# Fitting a minibinder to a DUF4926 protein

Let's begin with a glutamate. It sits on a strand of our target, a DUF4926 domain-containing protein, and it stands out as a negative charge in a site rich in valines and alanines.

Here is the target: MDIKELDTVVLECDIAESGLAKGDIGAVVQLYSRDAVEVEFVTASGRTQALVTLKPTQIRALGPRDMPAVRQVSVA

And here is our starting design, a helical minibinder of 86 residues: MSEAARGILELAMRYSPGFGRRIERLLREGIAEGYLEAAVEARSDEELFRIFREMVSHDPDISPPERMVGWIQFKYFIRQYRRMLQ

Backbone model:
Amino acid sequence: MDIKELDTVVLECDIAESGLAKGDIGAVVQLYSRDAVEVEFVTASGRTQALVTLKPTQIRALGPRDMPAVRQVSVA
Amino acid sequence: MSEAARGILELAMRYSPGFGRRIERLLREGIAEGYLEAAVEARSDEELFRIFREMVSHDPDISPPERMVGWIQFKYFIRQYRRMLQ
Repeated sequence: MDIKELDTVVLECDIAESGLAKGDIGAVVQLYSRDAVEVEFVTASGRTQALVTLKPTQIRALGPRDMPAVRQVSVA
Repeated sequence: MSEAARGILELAMRYSPGFGRRIERLLREGIAEGYLEAAVEARSDEELFRIFREMVSHDPDISPPERMVGWIQFKYFIRQYRRMLQ
């Protein structure tokens, strides 16, 4: 597993309880173990949308050929 | 270049070389040094974010997702640098 602190990662599944969707881009802020990493997702205003513990299977590294996109989070 | 700017650039190049190179370019252009010095002194995440956004506004090639992730990384670099001063 090549995930390191502060790697840019892409979410591979929706996490509705945190307002997150597949394709959302975040950064690894803590490595807890080989099976648990903490990832931060922010909005364009700089607010933390979510800080979640994820399994490596729920994310992938952002690659040099990825075309990043944005989506607007839902108003609760 | 100031001690703060050098230290933060080193952290950025270590942890996120892509963002580190953007900071390096802004430093070469004479833009980033004051922002990095101000970032070390910022008293809140809101103030730090404003400094970050103004600094990166000079980078015409940064995409919105890169800016958002770069913000997370920038917070980390500033926090690490402050710890090194202690």

That glutamate is the target's E40. We'll take the candidates in turn, comparing each with the template, meaning the best design so far. Every mutation is in the binder. The structures and binding effects are all model predictions, so experiments might tell a different story.

## 1. Y76F

We start on helix 5, where Y76F removes a tyrosine's hydroxyl. The starting design has no reliable placement on the target, so we can't say what Y76 touches. This variant is predicted to bind on par with the template. It can't be placed either, which leaves the hydroxyl's role open. We keep Y76.

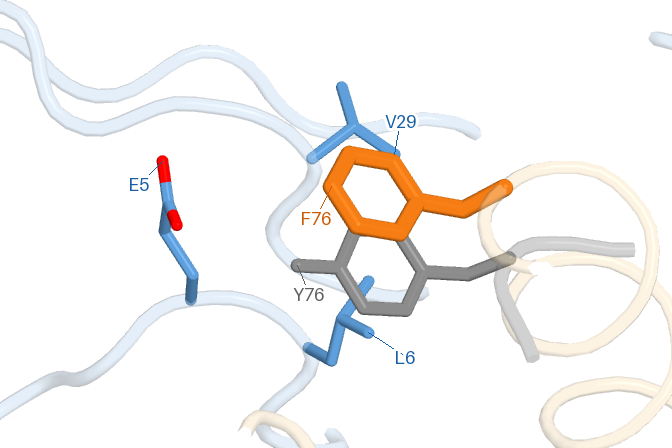
Y76F near target E5, L6 and V29, with the old side chain gray, the new one orange and target residues blue. Only one of the repeated predictions is pictured each time, with dashes for its possible hydrogen bonds; the discussion ignores those that don't recur across predictions.

## 2. V69D

V69D puts an acid in place of a small hydrophobic residue on helix 5, whose partners are unknown. Its predicted status: affinity diminished versus the template. The docking remains uncertain. Aspartate is a poor helix former and costly to bury, and either might matter.

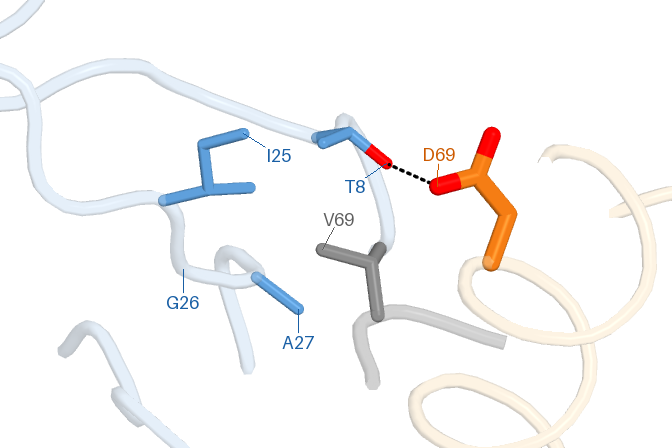
V69D beside target T8, I25, G26 and A27.

## 3. M68R

Next door, M68R trades methionine, again without assignable contacts, for arginine. The modeling suggests that this loosens binding relative to the template. No dependable complex emerges, so we can only guess that a charge suits this position less than a nonpolar chain.

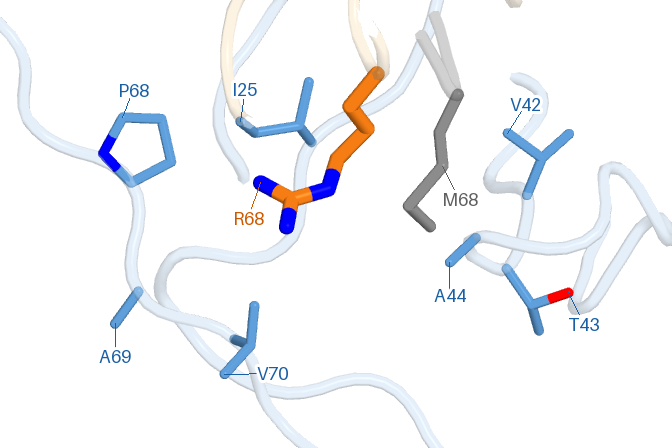
M68R with target I25, V42 to A44 and P68 to V70.

## 4. Y15I

Over on helix 1, Y15I replaces an aromatic ring, its partners also unresolved, with a branched aliphatic chain. We expect this variant to bind about as well as the template. There are still no trustworthy contacts to interpret, and Y15 stays.

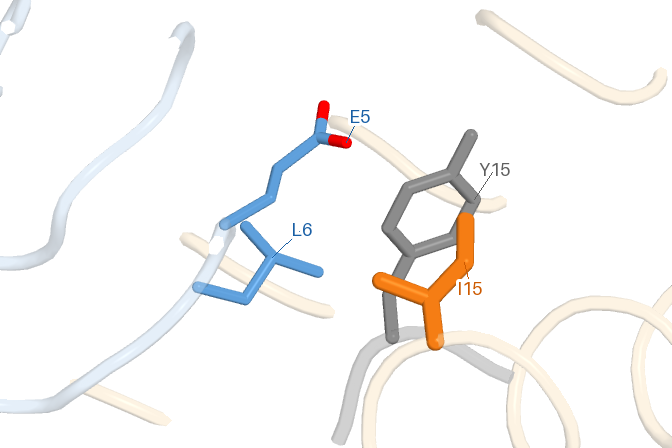
Y15I near target E5 and L6, with the old binder laid onto the new pose.

## 5. I72Y

Back on helix 5, I72Y installs a large ring in place of an isoleucine whose contacts we can't yet read. Its computed status: affinity reduced versus the template. Bulk may be the problem, though without a settled complex that is conjecture.

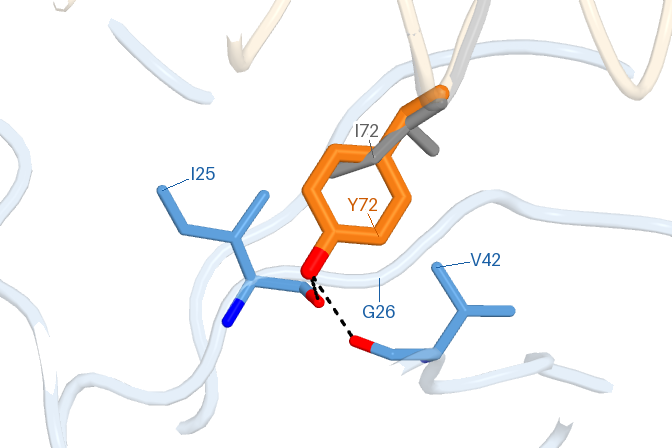
I72Y near target I25, G26 and V42, with the old binder superimposed on the new pose.

## 6. F77L

F77L keeps a helix 5 position hydrophobic but makes it smaller. We have no reliable contacts for the phenylalanine. The modeled complex suggests that this mutation tightens binding compared with the template.

Now the binder takes a definite position, with L77 against L6 on a target strand. Leucine probably fits where the rigid ring keeps the helix from settling. This candidate becomes our template.

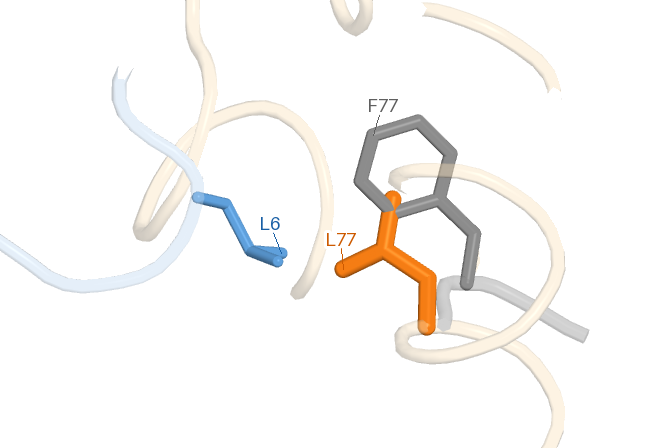
F77L next to target L6.

## 7. Y76I

Y76I changes the neighboring tyrosine, which in our new template rests on the target's V29. The variant is predicted to bind far more weakly. Its placement becomes uncertain again, perhaps because the short, branched isoleucine can't reach the surface that the ring covers. We hold on to tyrosine.

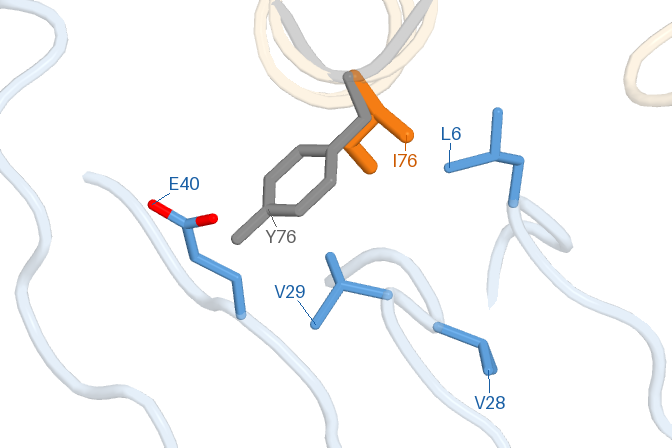
Y76I laid onto the earlier design's pose, with target L6, V28, V29 and E40.

## 8. Q80K

Farther along helix 5, Q80K gives a positive charge to a position with no lasting target contact. Its predicted status: affinity greatly improved over the template.

K80 forms a salt bridge with E5, in a target loop. Elsewhere, binder Y15 now meets target E5 and L6, and binder V69 meets target I25. The charge pair seems to help seat the whole binder. We carry Q80K forward with F77L.

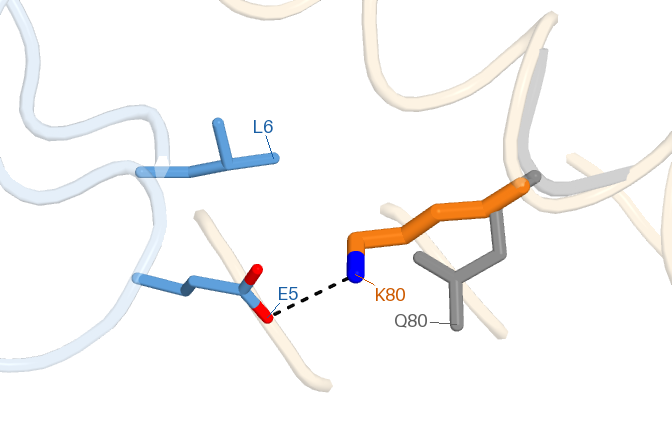
Q80K alongside target E5 and L6.

## 9. I72M

Binder I72 now lies against A27, E40 and V42 on the target's strands, and I72M offers them a longer, unbranched chain. The modeling suggests that this loosens binding sharply versus the template.

We lose any dependable docking. Since tyrosine also fares worse here, hydrophobic character alone appears insufficient, and isoleucine's compact shape may be what fits.

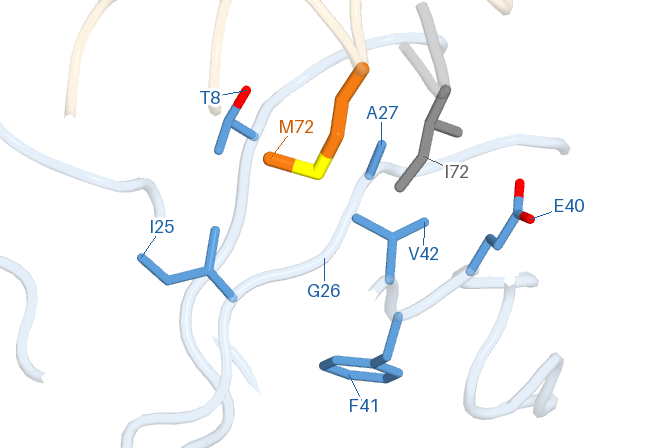
I72M among target T8, I25 to A27 and E40 to V42.

## 10. Y76F

We return to Y76F, this time with the tyrosine touching target L6 and V29 and hydrogen bonding to E40. The variant is expected to bind far more weakly than the template.

F76 keeps only L6. Binder Q73 trades its hydrogen bond to target T8 for contact with L6, binder V69 leaves target I25, and the K80 salt bridge breaks. The hydroxyl likely holds the helix in register through E40, which isoleucine can't do either. The same mutation may be neutral in our first candidate because there is no settled interface to disturb.

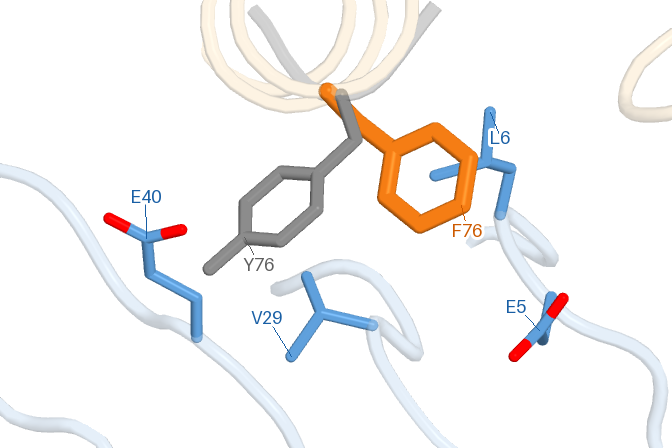
Y76F with target E5, L6, V29 and E40.

## 11. K75R

K75, on helix 5, makes a salt bridge with that same target E40. K75R preserves the charge while broadening the tip. Its computed status: affinity greatly diminished versus the template.

The bridge survives, and binder Y76 gains a hydrogen bond to target E5. But binder Y15 leaves target E5 and L6, and binder V69 leaves target I25. Making room for arginine may shift the binder at the expense of packing elsewhere.

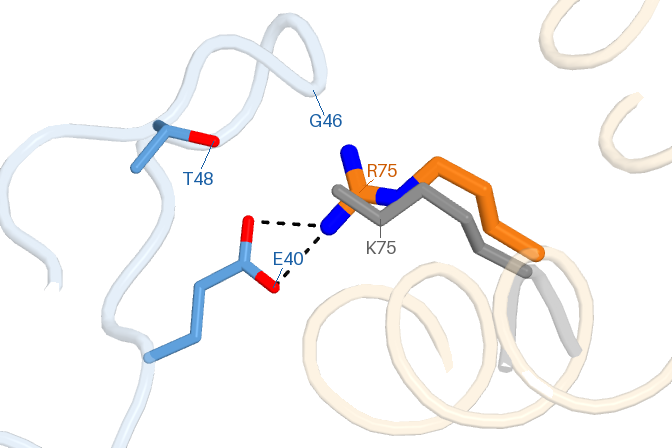
K75R near target E40, G46 and T48.

## 12. Q73M

Q73, also on helix 5, hydrogen bonds to the target's T8 and the backbone of L6. Q73M substitutes a nonpolar chain of similar size. The modeled complex suggests much looser binding than the template's.

M73 touches L6 but makes neither bond. Binder Y76 turns from target V29 and E40 to E5, and binder V69 loses target I25. The glutamine's amide probably aligns the helix in a way simple packing can't.

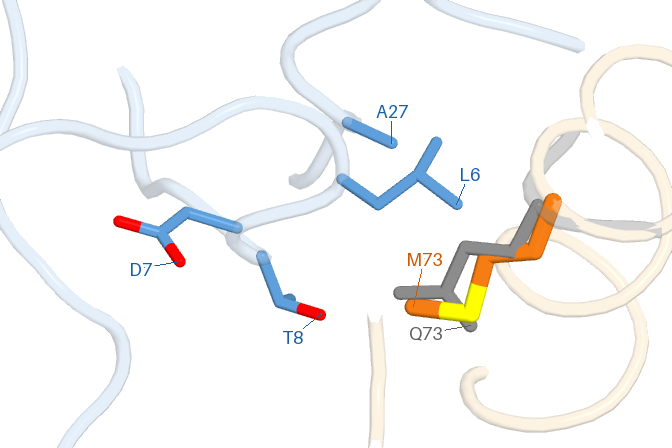
Q73M beside target L6, D7, T8 and A27.

## 13. P64E

At the start of helix 5, P64E replaces a proline that has no consistent contact with the target. This variant is predicted to bind more strongly than the template.

E64 lies against the target's loop residues A44 and V70, and binder P65 gains target A69 and V70. Notice that no new salt bridge appears. The benefit may come from a longer side chain and a helix end that sits closer to the loops. P64E joins the template.

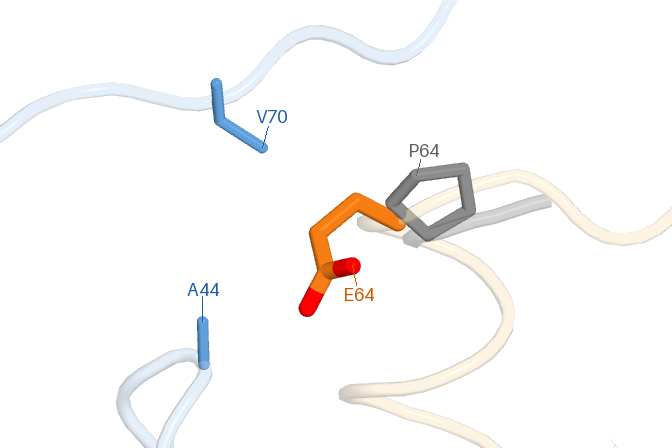
P64E with target A44 and V70.

## 14. F49R

On helix 4, F49 leans on the target's loop at S45 and G46. F49R exchanges its ring for a flexible, charged chain. Its predicted status: affinity lower than the template's.

R49 retains only G46. Binder R53 gains a hydrogen bond to the S45 backbone, but binder E64 loses target A44 and V70, and P65 loses target A69. A flat ring plausibly covers this loop better.

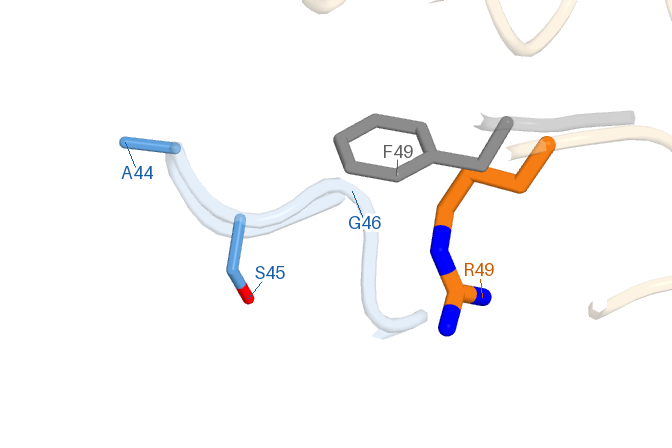
F49R by target A44, S45 and G46.

## 15. K80R

K80R puts arginine in place of the lysine that pairs with target E5. The modeled complex suggests that this loosens binding versus the template. R80 makes the same salt bridge, so the contacts don't explain the difference. Lysine stays.

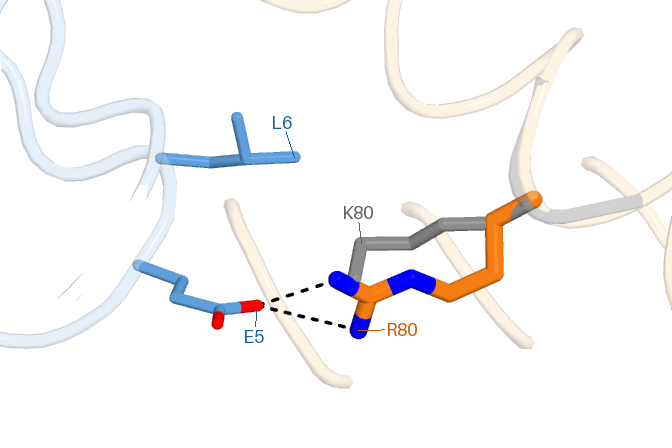
K80R near target E5 and L6.

## 16. R53E

R53E reverses the charge of a helix 4 residue that only grazes target A44. We expect binding on par with the template.

E53 has no persistent target partner. Binder R67 gains a hydrogen bond to the A44 backbone, while binder E64 loses its contact with A44. These changes may offset each other at the rim of the interface, and the template stands.

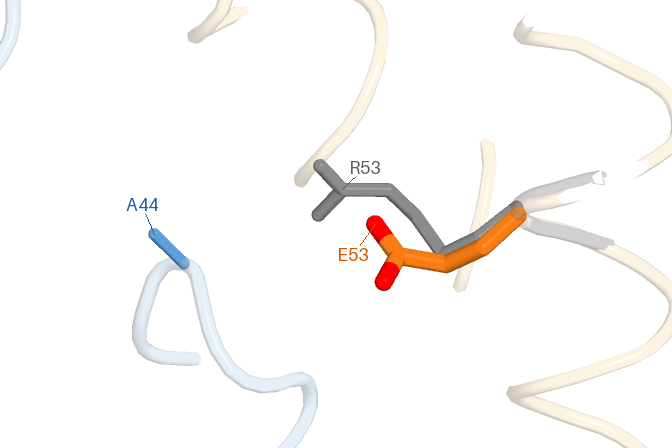
R53E with target A44.

## 17. F49T

F49T takes the ring lying over target S45 and G46 and substitutes a small polar side chain. Its computed status: affinity far below the template's.

The binder can no longer be placed reliably. Threonine probably lacks the reach to cover the loop, whereas arginine, with its milder penalty, still covers part of it.

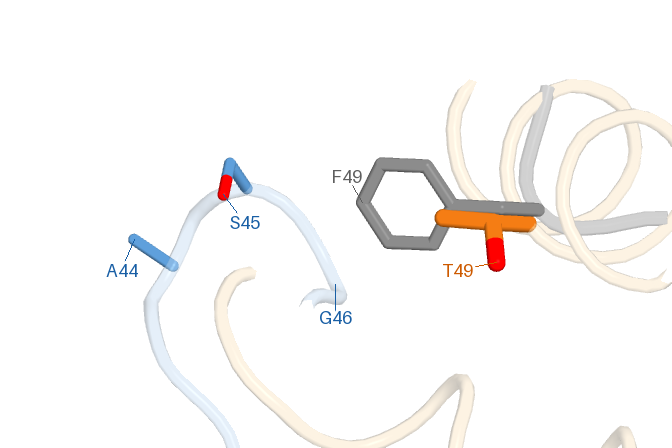
F49T superimposed on the earlier design's pose, with target A44, S45 and G46.

## 18. M68W

Binder M68 nestles against target V42, T43 and A44, and M68W brings in a bulky indole. The modeled complex suggests that this greatly loosens binding relative to the template.

W68 touches A44 and V70, the very residues binder E64 now loses, and P65 comes away from target A69. The ring seems to crowd its neighbors out. Taken with M68R, this suggests a position suited to a slim, uncharged chain.

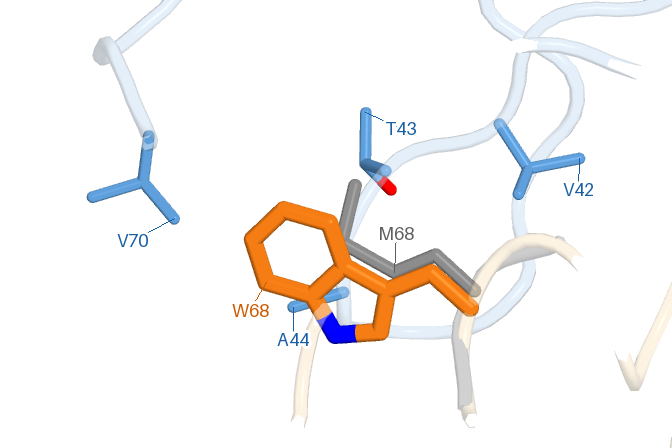
M68W among target V42, T43, A44 and V70.

## What this target wants

Our best design is P64E/F77L/Q80K, with a confidently modeled interface and predicted binding far better than the starting design's.

Here is its sequence: MSEAARGILELAMRYSPGFGRRIERLLREGIAEGYLEAAVEARSDEELFRIFREMVSHDPDISEPERMVGWIQFKYLIRKYRRMLQ

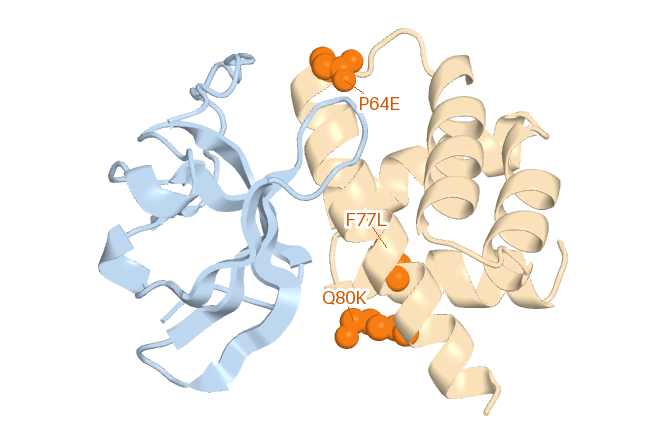
The whole final complex, with the target pale blue, the binder pale orange and side chains that differ from the start as orange spheres.

So what do the predictions favor? They favor helix 5 lying against the target's strands, with precise polar partners. Target E40, where we began, takes a salt bridge from binder K75 and a hydrogen bond from Y76. Target E5 pairs with lysine at binder position 80, while target T8 and the L6 backbone take glutamine at 73.

Around those bonds, they favor well-sized hydrophobic residues on the binder: methionine at 68, valine at 69, isoleucine at 72 and leucine at 77. The target's loops are best served by the ring of binder F49 and by E64 with P65. Binder Y15 adds contact, though its one substitution is neutral before the interface settles, and position 53 tolerates a charge reversal.

The predictions argue against a charge at 68 or 69, large rings at 68, 72 or 77, and losing the ring at 49, the amide at 73 or the hydroxyl at 76. Even mild-looking swaps, such as methionine at 72 or arginine at 75 or 80, cost predicted affinity, so match each side chain's shape as well as its chemistry.